# Reading an Interface: A Nanobody against a DUF424 Domain Protein

The target is a DUF424 domain-containing protein from Methanomicrobiaceae, and the sequence below may be only one domain of it. DUF marks a domain of unknown function.

Target sequence: MYLKIHRIPGTGGIVAVCDRDLLNRTLRHGEMEICVSETFYGTGEAGRDEVVKALKSAGNINLIGKQAVSVAIECGVLAEGAYILIDGVPHAQIYQA

The binder is a nanobody, a single antibody domain that usually meets its target through three loops, CDR1 to CDR3, held on a framework. Residues are numbered sequentially along each chain, not by an antibody scheme.

Starting binder sequence: QVQLQESGGGLVQAGGSLRLSCAASGRTDSINNIGWFRQAPGKEREFVATVWLLQHIKVYADFVKGRFTLSRDNAKNMVYLQMNSLKPEDTAVYYCGARNPYDNEYDVDAMDYWGQGTQVTVSS

Modelled complex:
């Protein structure tokens, strides 16, 4: 999985995680295109334990891919079934108030 | 190579609303997000809100949550900041800024392009 931490002053930041095979792909959701870009998800590969650690300390979370969503459900930051499908790909956003 | 121009500032009573606009022109394919910052007299410029252009993701500073809303007009390369329930503490020059796609920092020093700023004054 790719993992990127966006540090934004005055916020909880964003932890972005995507599956390895999705990076640089464009997915369609109705008339909108969703780009799984390196500028958001990064190019730094991370193992499951590193991803779990980042997810549990995150203020905001953005996930795309079956593996990324599964890890988030398994570690308890995402409720089971609390994701959508974009072009058949699981996607979830968790933005804290 | 990218030009940013703010508009929509002015004088408003506390509790009032303003809508700021940021027009982007030039080589806008060289940037990945557009954000709003503000600078009060005697203070450092601080982050307000940003939008990732290709991912359509919006993030707000904790202090403005619920009062300010970002929106876009993709056809016009415009980003808007709707500011509601304004307080005297919101008095500042508001700047739009844009950054290159490969940086993960969102502070003042990470912006590649700045607008000239628009004054917002909130009287009590």
């Amino acid at each position: 999985m790719y993992l990127k931490i966006h540090r934004i002053p005055g916020t909880g930041g964003i932890v972005a995680v995507c599956d390895r095979d999705l990076l640089n792909r464009t997915l369609r959701h109705g008339e909108m295109e969703i780009c799984v870009s390196e500028t958001f998800y990064g190019t730094g590969e991370a193992g499951r334990d590193e991803v779990v650690k980042a997810l549990k300390s995150a203020g905001n979370i953005n996930l795309i891919g079956k593996q990324a969503v599964s890890v988030a459900i398994e570690c308890g930051v995402l409720a089971e079934g609390a994701y959508i499908l974009i072009d058949g790909v699981p996607h979830a956003q968790i933005y804290q108030a | 190579q990218v030009q940013l121009q703010e508009s929509g500032g002015g004088l408003v009573q506390a509790g009032g609303s303003l809508r700021l606009s940021c027009a982007a022109s030039g080589r806008t394919d060289s940037i990945n997000n557009i954000g709003w910052f503000r600078q009060a007299p005697g203070k450092e410029r601080e982050f307000v809100a940003t939008v990732w252009l290709l991912q359509h993701i919006k993030v707000y500073a904790d202090f403005v949550k619920g009062r300010f809303t970002l929106s876009r007009d993709n056809a016009k390369n415009m980003v808007y900041l709707q500011m509601n329930s304004l307080k005297p503490e919101d008095t500042a020059v508001y700047y739009c800024g844009a950054r290159n796609p490969y940086d993960n920092e969102y502070d003042v020093d990470a912006m590649d392009y700045w607008g000239q700023g628009t004054q917002v004054t909130v009287s009590s």

Nothing here was measured in a laboratory: the structures are computed, and each effect was judged from how a structure prediction model rated the interface.

## The site

The starting nanobody was modelled against target strand residues K4, H6, I14, M32, I34 and N62, loop residues I8, G10, T11 and S37, and helix residues T39 and F40. The surface is mixed: I8, I14, M32, I34 and F40 are nonpolar, while K4 carries a positive charge.

Binder CDR2 supplied most of the contacts. W52 lay against H6, I14 and F40; Q55 against F40, with a hydrogen bond to S37; H56 against M32 and I34; I57 against F40 and N62; and V59 against I8, T11 and I14. In CDR3, Y102 met T39, N104 met K4, and Y106 met H6 and I8. From the framework, F47 touched I8 and T11, and the backbone of D62 hydrogen-bonded to that of G10.

## Trial 1: Y106->I

On this prediction, Y106->I would make binding no different, and the starting design remained the running best. In CDR3, Y106 had contacted target H6 and I8 and hydrogen-bonded to H6. I106 kept only I8, and binder Y102 lost T39. Isoleucine cannot form a side-chain hydrogen bond, but its nonpolar contact with I8 may have compensated.

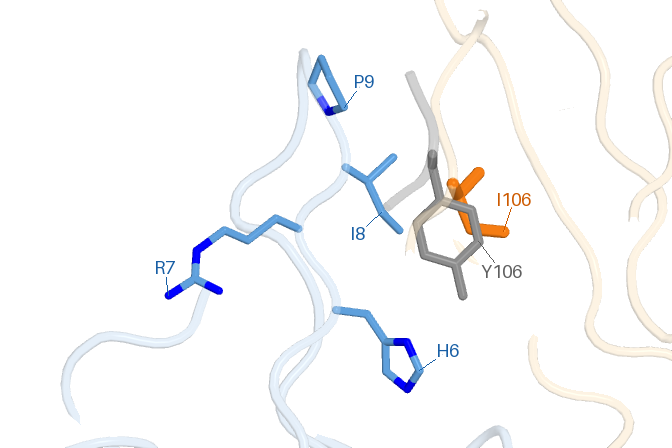
Close-up of Y106->I, with the old side chain in gray, the new one in orange and target residues H6, R7, I8 and P9 in blue. In every panel, a dashed line is a polar contact in that particular model; some don't hold up in repeat predictions, and the text doesn't count them.

## Trial 2: W52->F/N104->H/D107->T

W52->F/N104->H/D107->T was predicted to weaken binding, so it was not carried forward. W52 had covered target H6, I14 and F40 from CDR2; in CDR3, N104 had touched K4 and D107 had grazed P9. The model could not place any of the three new side chains reliably. Because they changed together, the loss cannot be assigned to one of them.

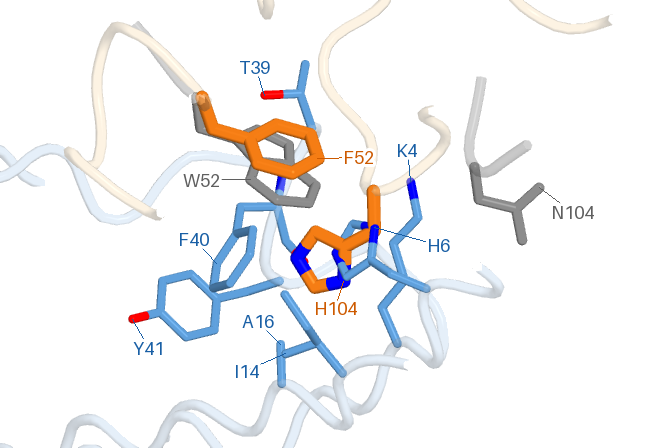
Close-up of W52->F and N104->H laid onto the earlier design's pose, with target residues K4, H6, I14, A16, T39, F40 and Y41.

## Trial 3: Y106->M

Y106->M: no change in binding, as predicted, and the running best stood. M106 kept the contact with target I8 but lost H6, much as I106 had. Binder E105 gained a salt bridge with R7, while Y102 again lost T39. Another nonpolar side chain was apparently tolerated beside I8.

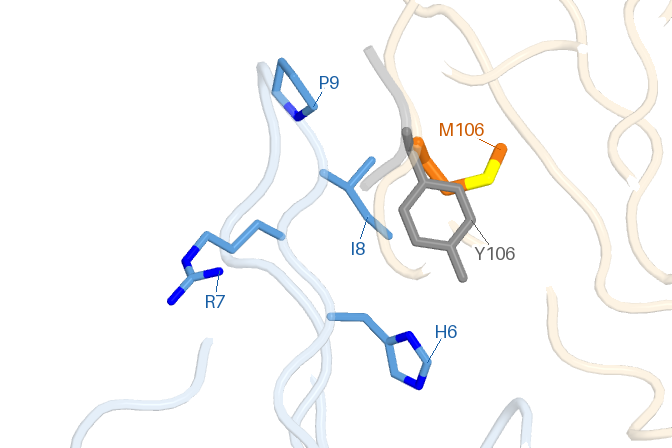
Close-up of Y106->M, with target residues H6, R7, I8 and P9.

## Trial 4: K58->Y

The short version for K58->Y: likely no change, and the substitution was not kept. K58, in CDR2, had only the faintest contact with target Y95, and Y58 had no more. A position with so little contact plausibly offers little to gain or lose.

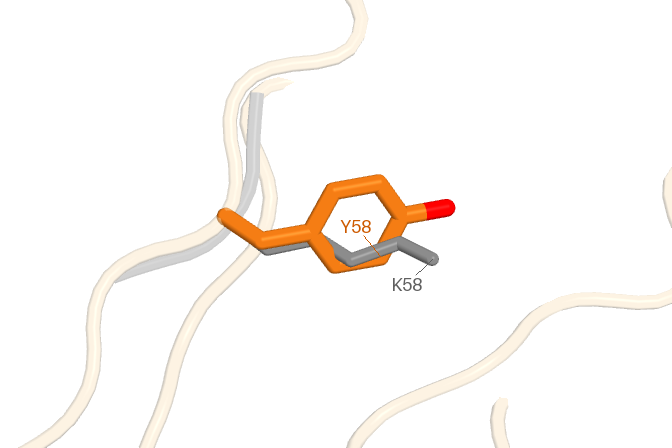
Close-up of K58->Y, with no target residue close enough to be drawn.

## Trial 5: Y106->R

The interface with the target after Y106->R was plausibly less stable, and the running best was unchanged. The contacts of Y106 with target H6 and I8 were replaced by an arginine with no reliable placement. A likely reason is charge: arginine is positive, and so is nearby R7, whereas the tolerated isoleucine and methionine are neutral.

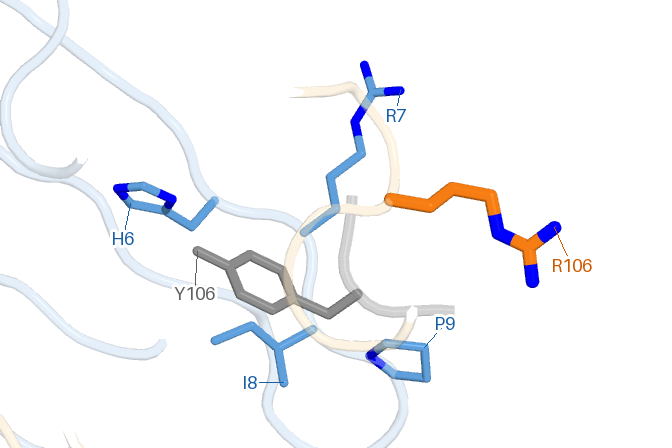
Close-up of Y106->R, with target residues H6, R7, I8 and P9.

## Trial 6: N32->F/I57->T/N104->P

On this prediction, N32->F/I57->T/N104->P would make binding weaker, and it was set aside. N32, in CDR1, had only grazed target T39; I57, in CDR2, had contacted F40 and N62; N104, in CDR3, had touched K4. None of the replacements was placed with confidence. Threonine gave up nonpolar surface near F40, but the trial does not separate that from the other two changes.

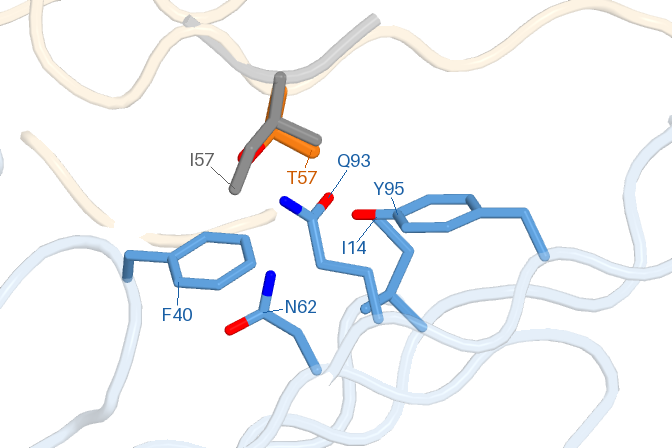
Close-up of I57->T laid onto the earlier design's pose, with target residues I14, F40, N62, Q93 and Y95.

## Trial 7: D107->Y

D107->Y was predicted to have no effect on binding, and the running best stayed as it was. D107, in CDR3, had scarcely met target P9, while Y107 lay against it. The larger aromatic side chain offered more surface, yet the extra contact brought no predicted gain.

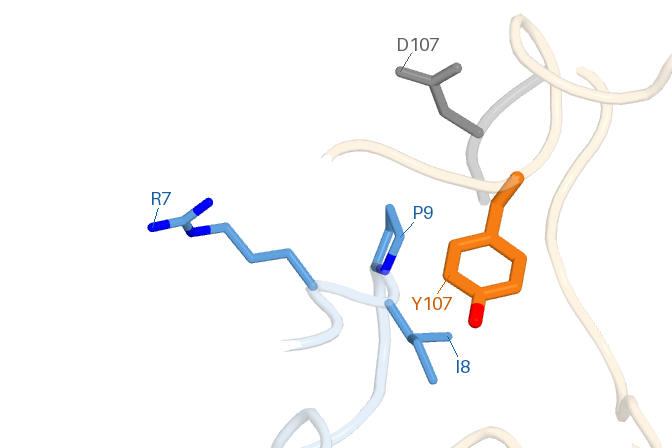
Close-up of D107->Y, with target residues R7, I8 and P9.

## Trial 8: I57->V

I57->V: a far better binder, by prediction, and the new running best. In CDR2, I57 had contacted target F40 and N62; V57 kept F40 and lost N62. Nearby, binder L54 gained a contact with C35. Valine is smaller than isoleucine, which may have let the loop settle better, though the contacts alone do not account for so large a gain.

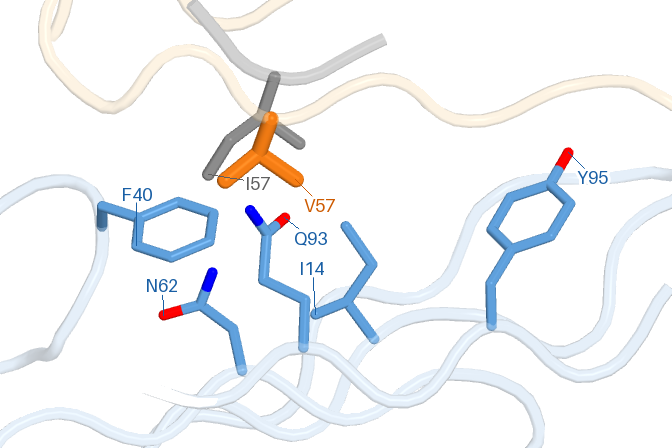
Close-up of I57->V, with target residues I14, F40, N62, Q93 and Y95.

## Trial 9: V59->T

The short version for V59->T: likely much worse binding, so V59 was retained. From CDR2, V59 had contacted target I8, T11 and I14; T59 had no dependable placement. Valine and threonine are similar in size, so the probable cost was a polar group set beside two isoleucines.

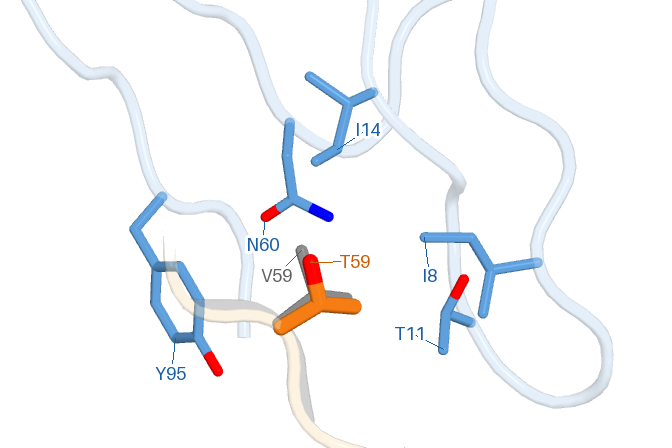
Close-up of V59->T laid onto the earlier design's pose, with target residues I8, T11, I14, N60 and Y95.

## Trial 10: W52->I

The interface with the target after W52->I was plausibly as stable as before, and the running best did not change. W52 had by now contacted target H6, I8, I14 and F40; I52 kept only F40. Binder H56 also lost M32, and Y106 its hydrogen bond to H6. The retained nonpolar contact with F40 may have been enough to offset these losses.

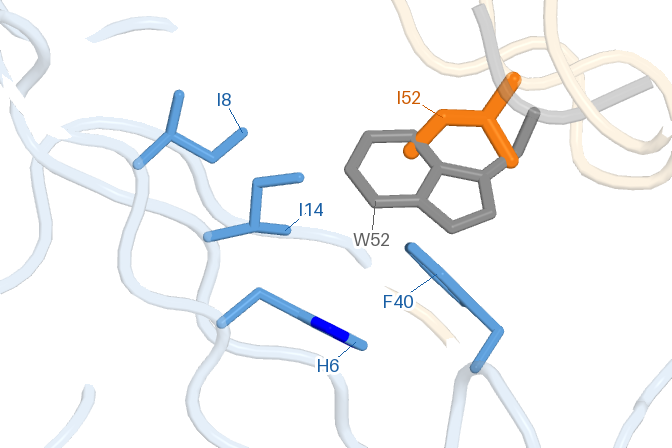
Close-up of W52->I, with target residues H6, I8, I14 and F40.

## Trial 11: L54->I

On this prediction, L54->I would make binding weaker, and L54 stayed. In CDR2, L54 had lain against target C35 and paired with it backbone to backbone; I54 scarcely reached it. Binder Q55 lost its hydrogen bond to S37, and H56 lost both M32 and its bond to the backbone of E33. Leucine and isoleucine are equally nonpolar, so side-chain shape is the likelier cause.

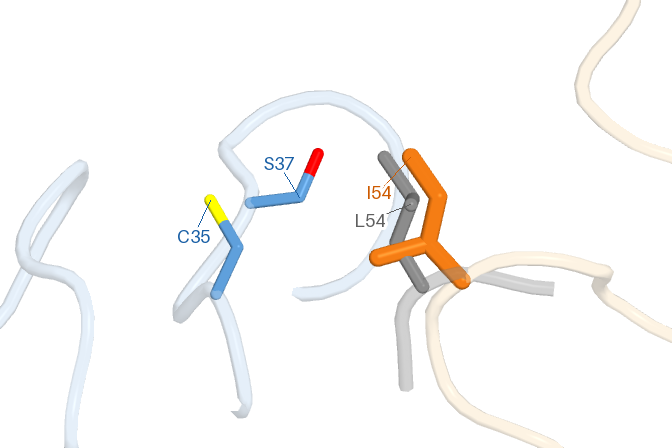
Close-up of L54->I, with target residues C35 and S37.

## Trial 12: H56->D

H56->D was predicted to weaken binding greatly, and it was rejected. In CDR2, H56 had contacted target M32 and I34 and hydrogen-bonded to the backbone of E33. D56 held no lasting contact, and L54 lost its backbone pairing with C35. Aspartate's negative charge probably sat poorly near negatively charged E33.

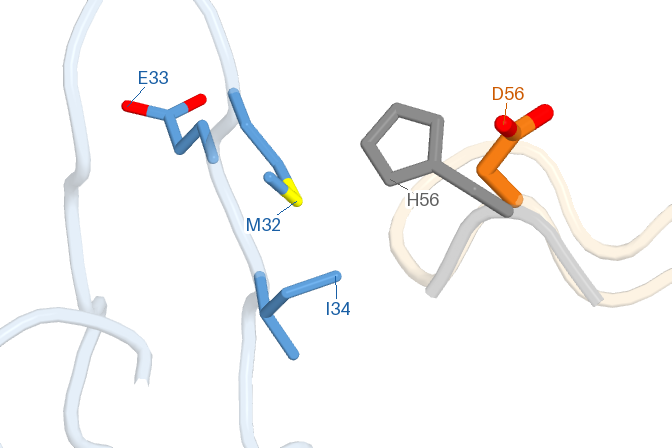
Close-up of H56->D, with target residues M32, E33 and I34.

## Trial 13: W52->Y/V57->Q/N104->L

W52->Y/V57->Q/N104->L: a better binder, by prediction, and the new running best. In CDR2, Y52 kept target I14 and F40 but gave up H6 and I8, while Q57 kept F40 and added I14 and a hydrogen bond to N62. The backbone of binder Q55 also gained a hydrogen bond to Q93. In CDR3, L104 lost the hydrogen bond N104 had made to K4, P101 lost T39, and Y106 lost its bond to H6. Glutamine's polar group suits N62, but the three changes cannot be credited separately.

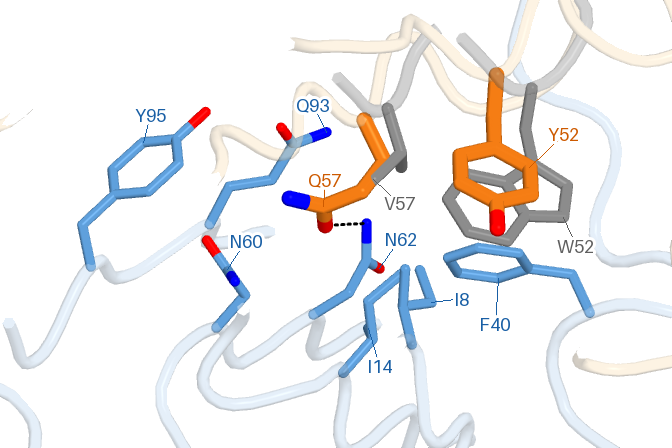
Close-up of W52->Y and V57->Q, with target residues I8, I14, F40, N60, N62, Q93 and Y95.

## Trial 14: H56->D/Q57->I/Y106->R

The short version for H56->D/Q57->I/Y106->R: likely much worse binding, with nothing carried forward. H56 had bonded to the backbone of target E33, Q57 had contacted I14, F40 and N62, and Y106 had grazed R7, I8 and P9. All three replacements lacked a trustworthy position. H56->D and Y106->R had each been unfavorable alone in earlier backgrounds, so the part played by Q57->I is unclear.

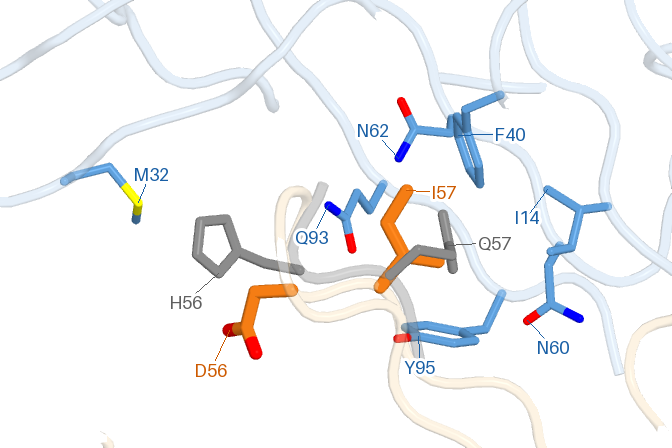
Close-up of H56->D and Q57->I laid onto the earlier design's pose, with target residues I14, M32, F40, N60, N62, Q93 and Y95.

## Trial 15: Q55->E/H56->D/N100->V

The interface with the target after Q55->E/H56->D/N100->V was plausibly far less stable, and the running best held. Q55 had lain against target F40 and hydrogen-bonded to S37, to the backbone of C35 and, through its own backbone, to Q93. H56 had bonded to the backbone of E33, while N100, in CDR3, had no steady contact. None of the new side chains was confidently placed. Two added negative charges near E33 may have hurt, though the trial does not isolate Q55->E.

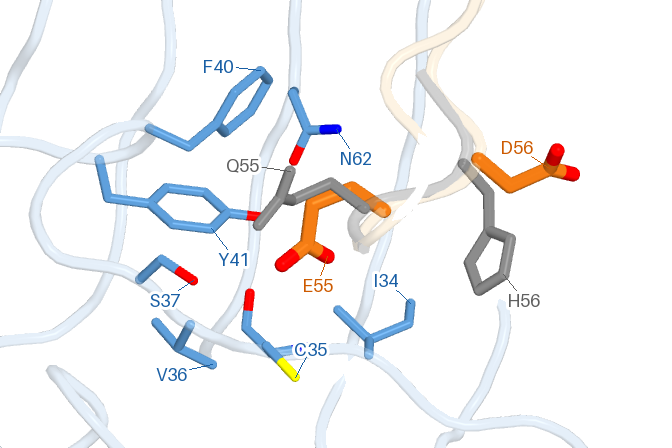
Close-up of Q55->E and H56->D laid onto the earlier design's pose, with target residues I34, C35, V36, S37, F40, Y41 and N62.

## Trial 16: Q57->K/V59->S/Y106->R

On this prediction, Q57->K/V59->S/Y106->R would make binding much weaker, and it was dropped. The substitutions put at risk Q57's contacts with target I14, F40 and N62, V59's with I8, T11 and I14, and Y106's light touch on R7, I8 and P9. No replacement settled into a reliable position. Serine, like threonine earlier, is more polar than valine beside I8 and I14, but the shares of the loss remain unknown.

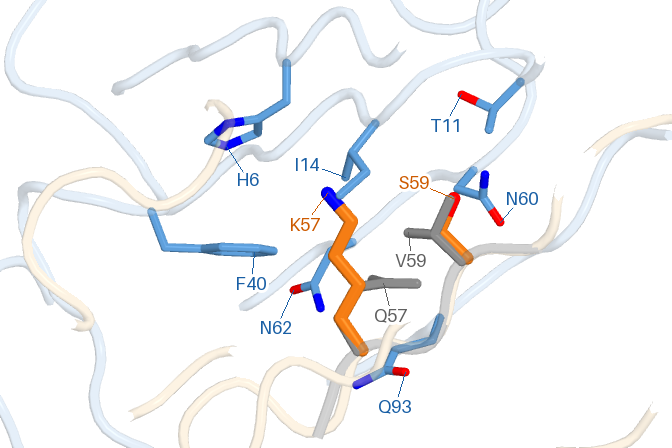
Close-up of Q57->K and V59->S laid onto the earlier design's pose, with target residues H6, T11, I14, F40, N60, N62 and Q93.

## Trial 17: Y102->N

Y102->N was predicted to improve binding, and it became the running best. Y102, in CDR3, had only grazed target T39, and N102 did the same. The contacts therefore do not explain the gain.

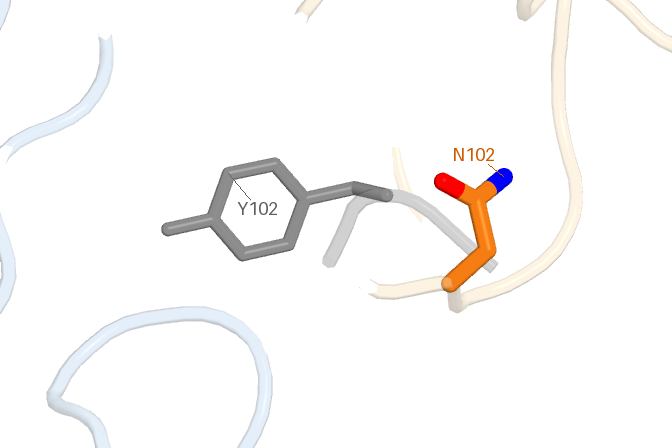
Close-up of Y102->N, with the old binder laid onto the new pose and no target residue close enough to be drawn.

## The final design

The last running best was the best design overall, predicted to bind far better than the start. It differed by W52->Y, I57->Q, Y102->N and N104->L.

Final binder sequence: QVQLQESGGGLVQAGGSLRLSCAASGRTDSINNIGWFRQAPGKEREFVATVYLLQHQKVYADFVKGRFTLSRDNAKNMVYLQMNSLKPEDTAVYYCGARNPNDLEYDVDAMDYWGQGTQVTVSS

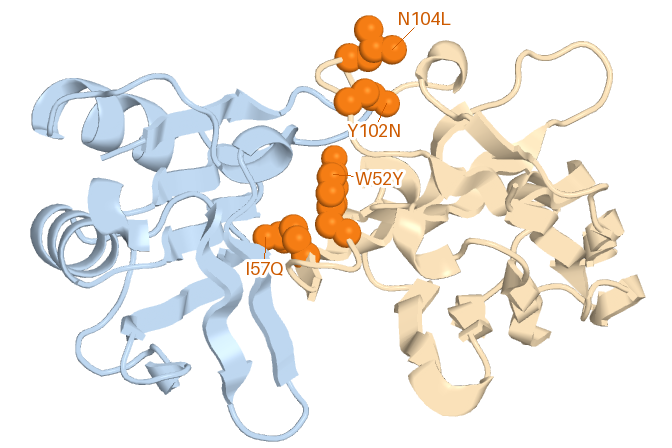
The whole final complex, with the target in pale blue, the binder in pale orange and the side chains that differ from the start as orange spheres.

## What this target wants from a binder

The predictions favor a binder whose CDR2 carries the interface. Position 59 needs a compact nonpolar side chain against target I8, T11 and I14; threonine alone was costly there. Position 54 favors leucine beside C35, and isoleucine was a poor substitute. Position 56 favors histidine, which meets M32 and I34 and bonds to the backbone of E33; aspartate should be avoided.

Position 57 rewards careful fitting against F40. Valine clearly beat isoleucine, and glutamine, which also reaches I14 and N62, did well in company with other changes. Threonine and lysine appeared only in losing combinations, so the case against them is weaker. Q55 is worth keeping for its bonds to S37, C35 and Q93, although its replacement was never tested alone.

Position 52 is more forgiving. Isoleucine matched tryptophan, and tyrosine belonged to a winning combination, so contact with F40 seems to matter more than one particular ring.

In CDR3, position 106 accepts tyrosine, isoleucine or methionine near I8, but arginine is best avoided near R7. In the final model, binder D103 formed a salt bridge with K4, a sensible pairing of opposite charges that was never tested by substitution. Asparagine at 102 is favored for reasons the contacts do not reveal. Framework residues F47, against I8 and T11, and D62, beside G10 and T11, complete the modelled interface and are prudent to leave alone. Whether any of these designs truly binds remains unknown.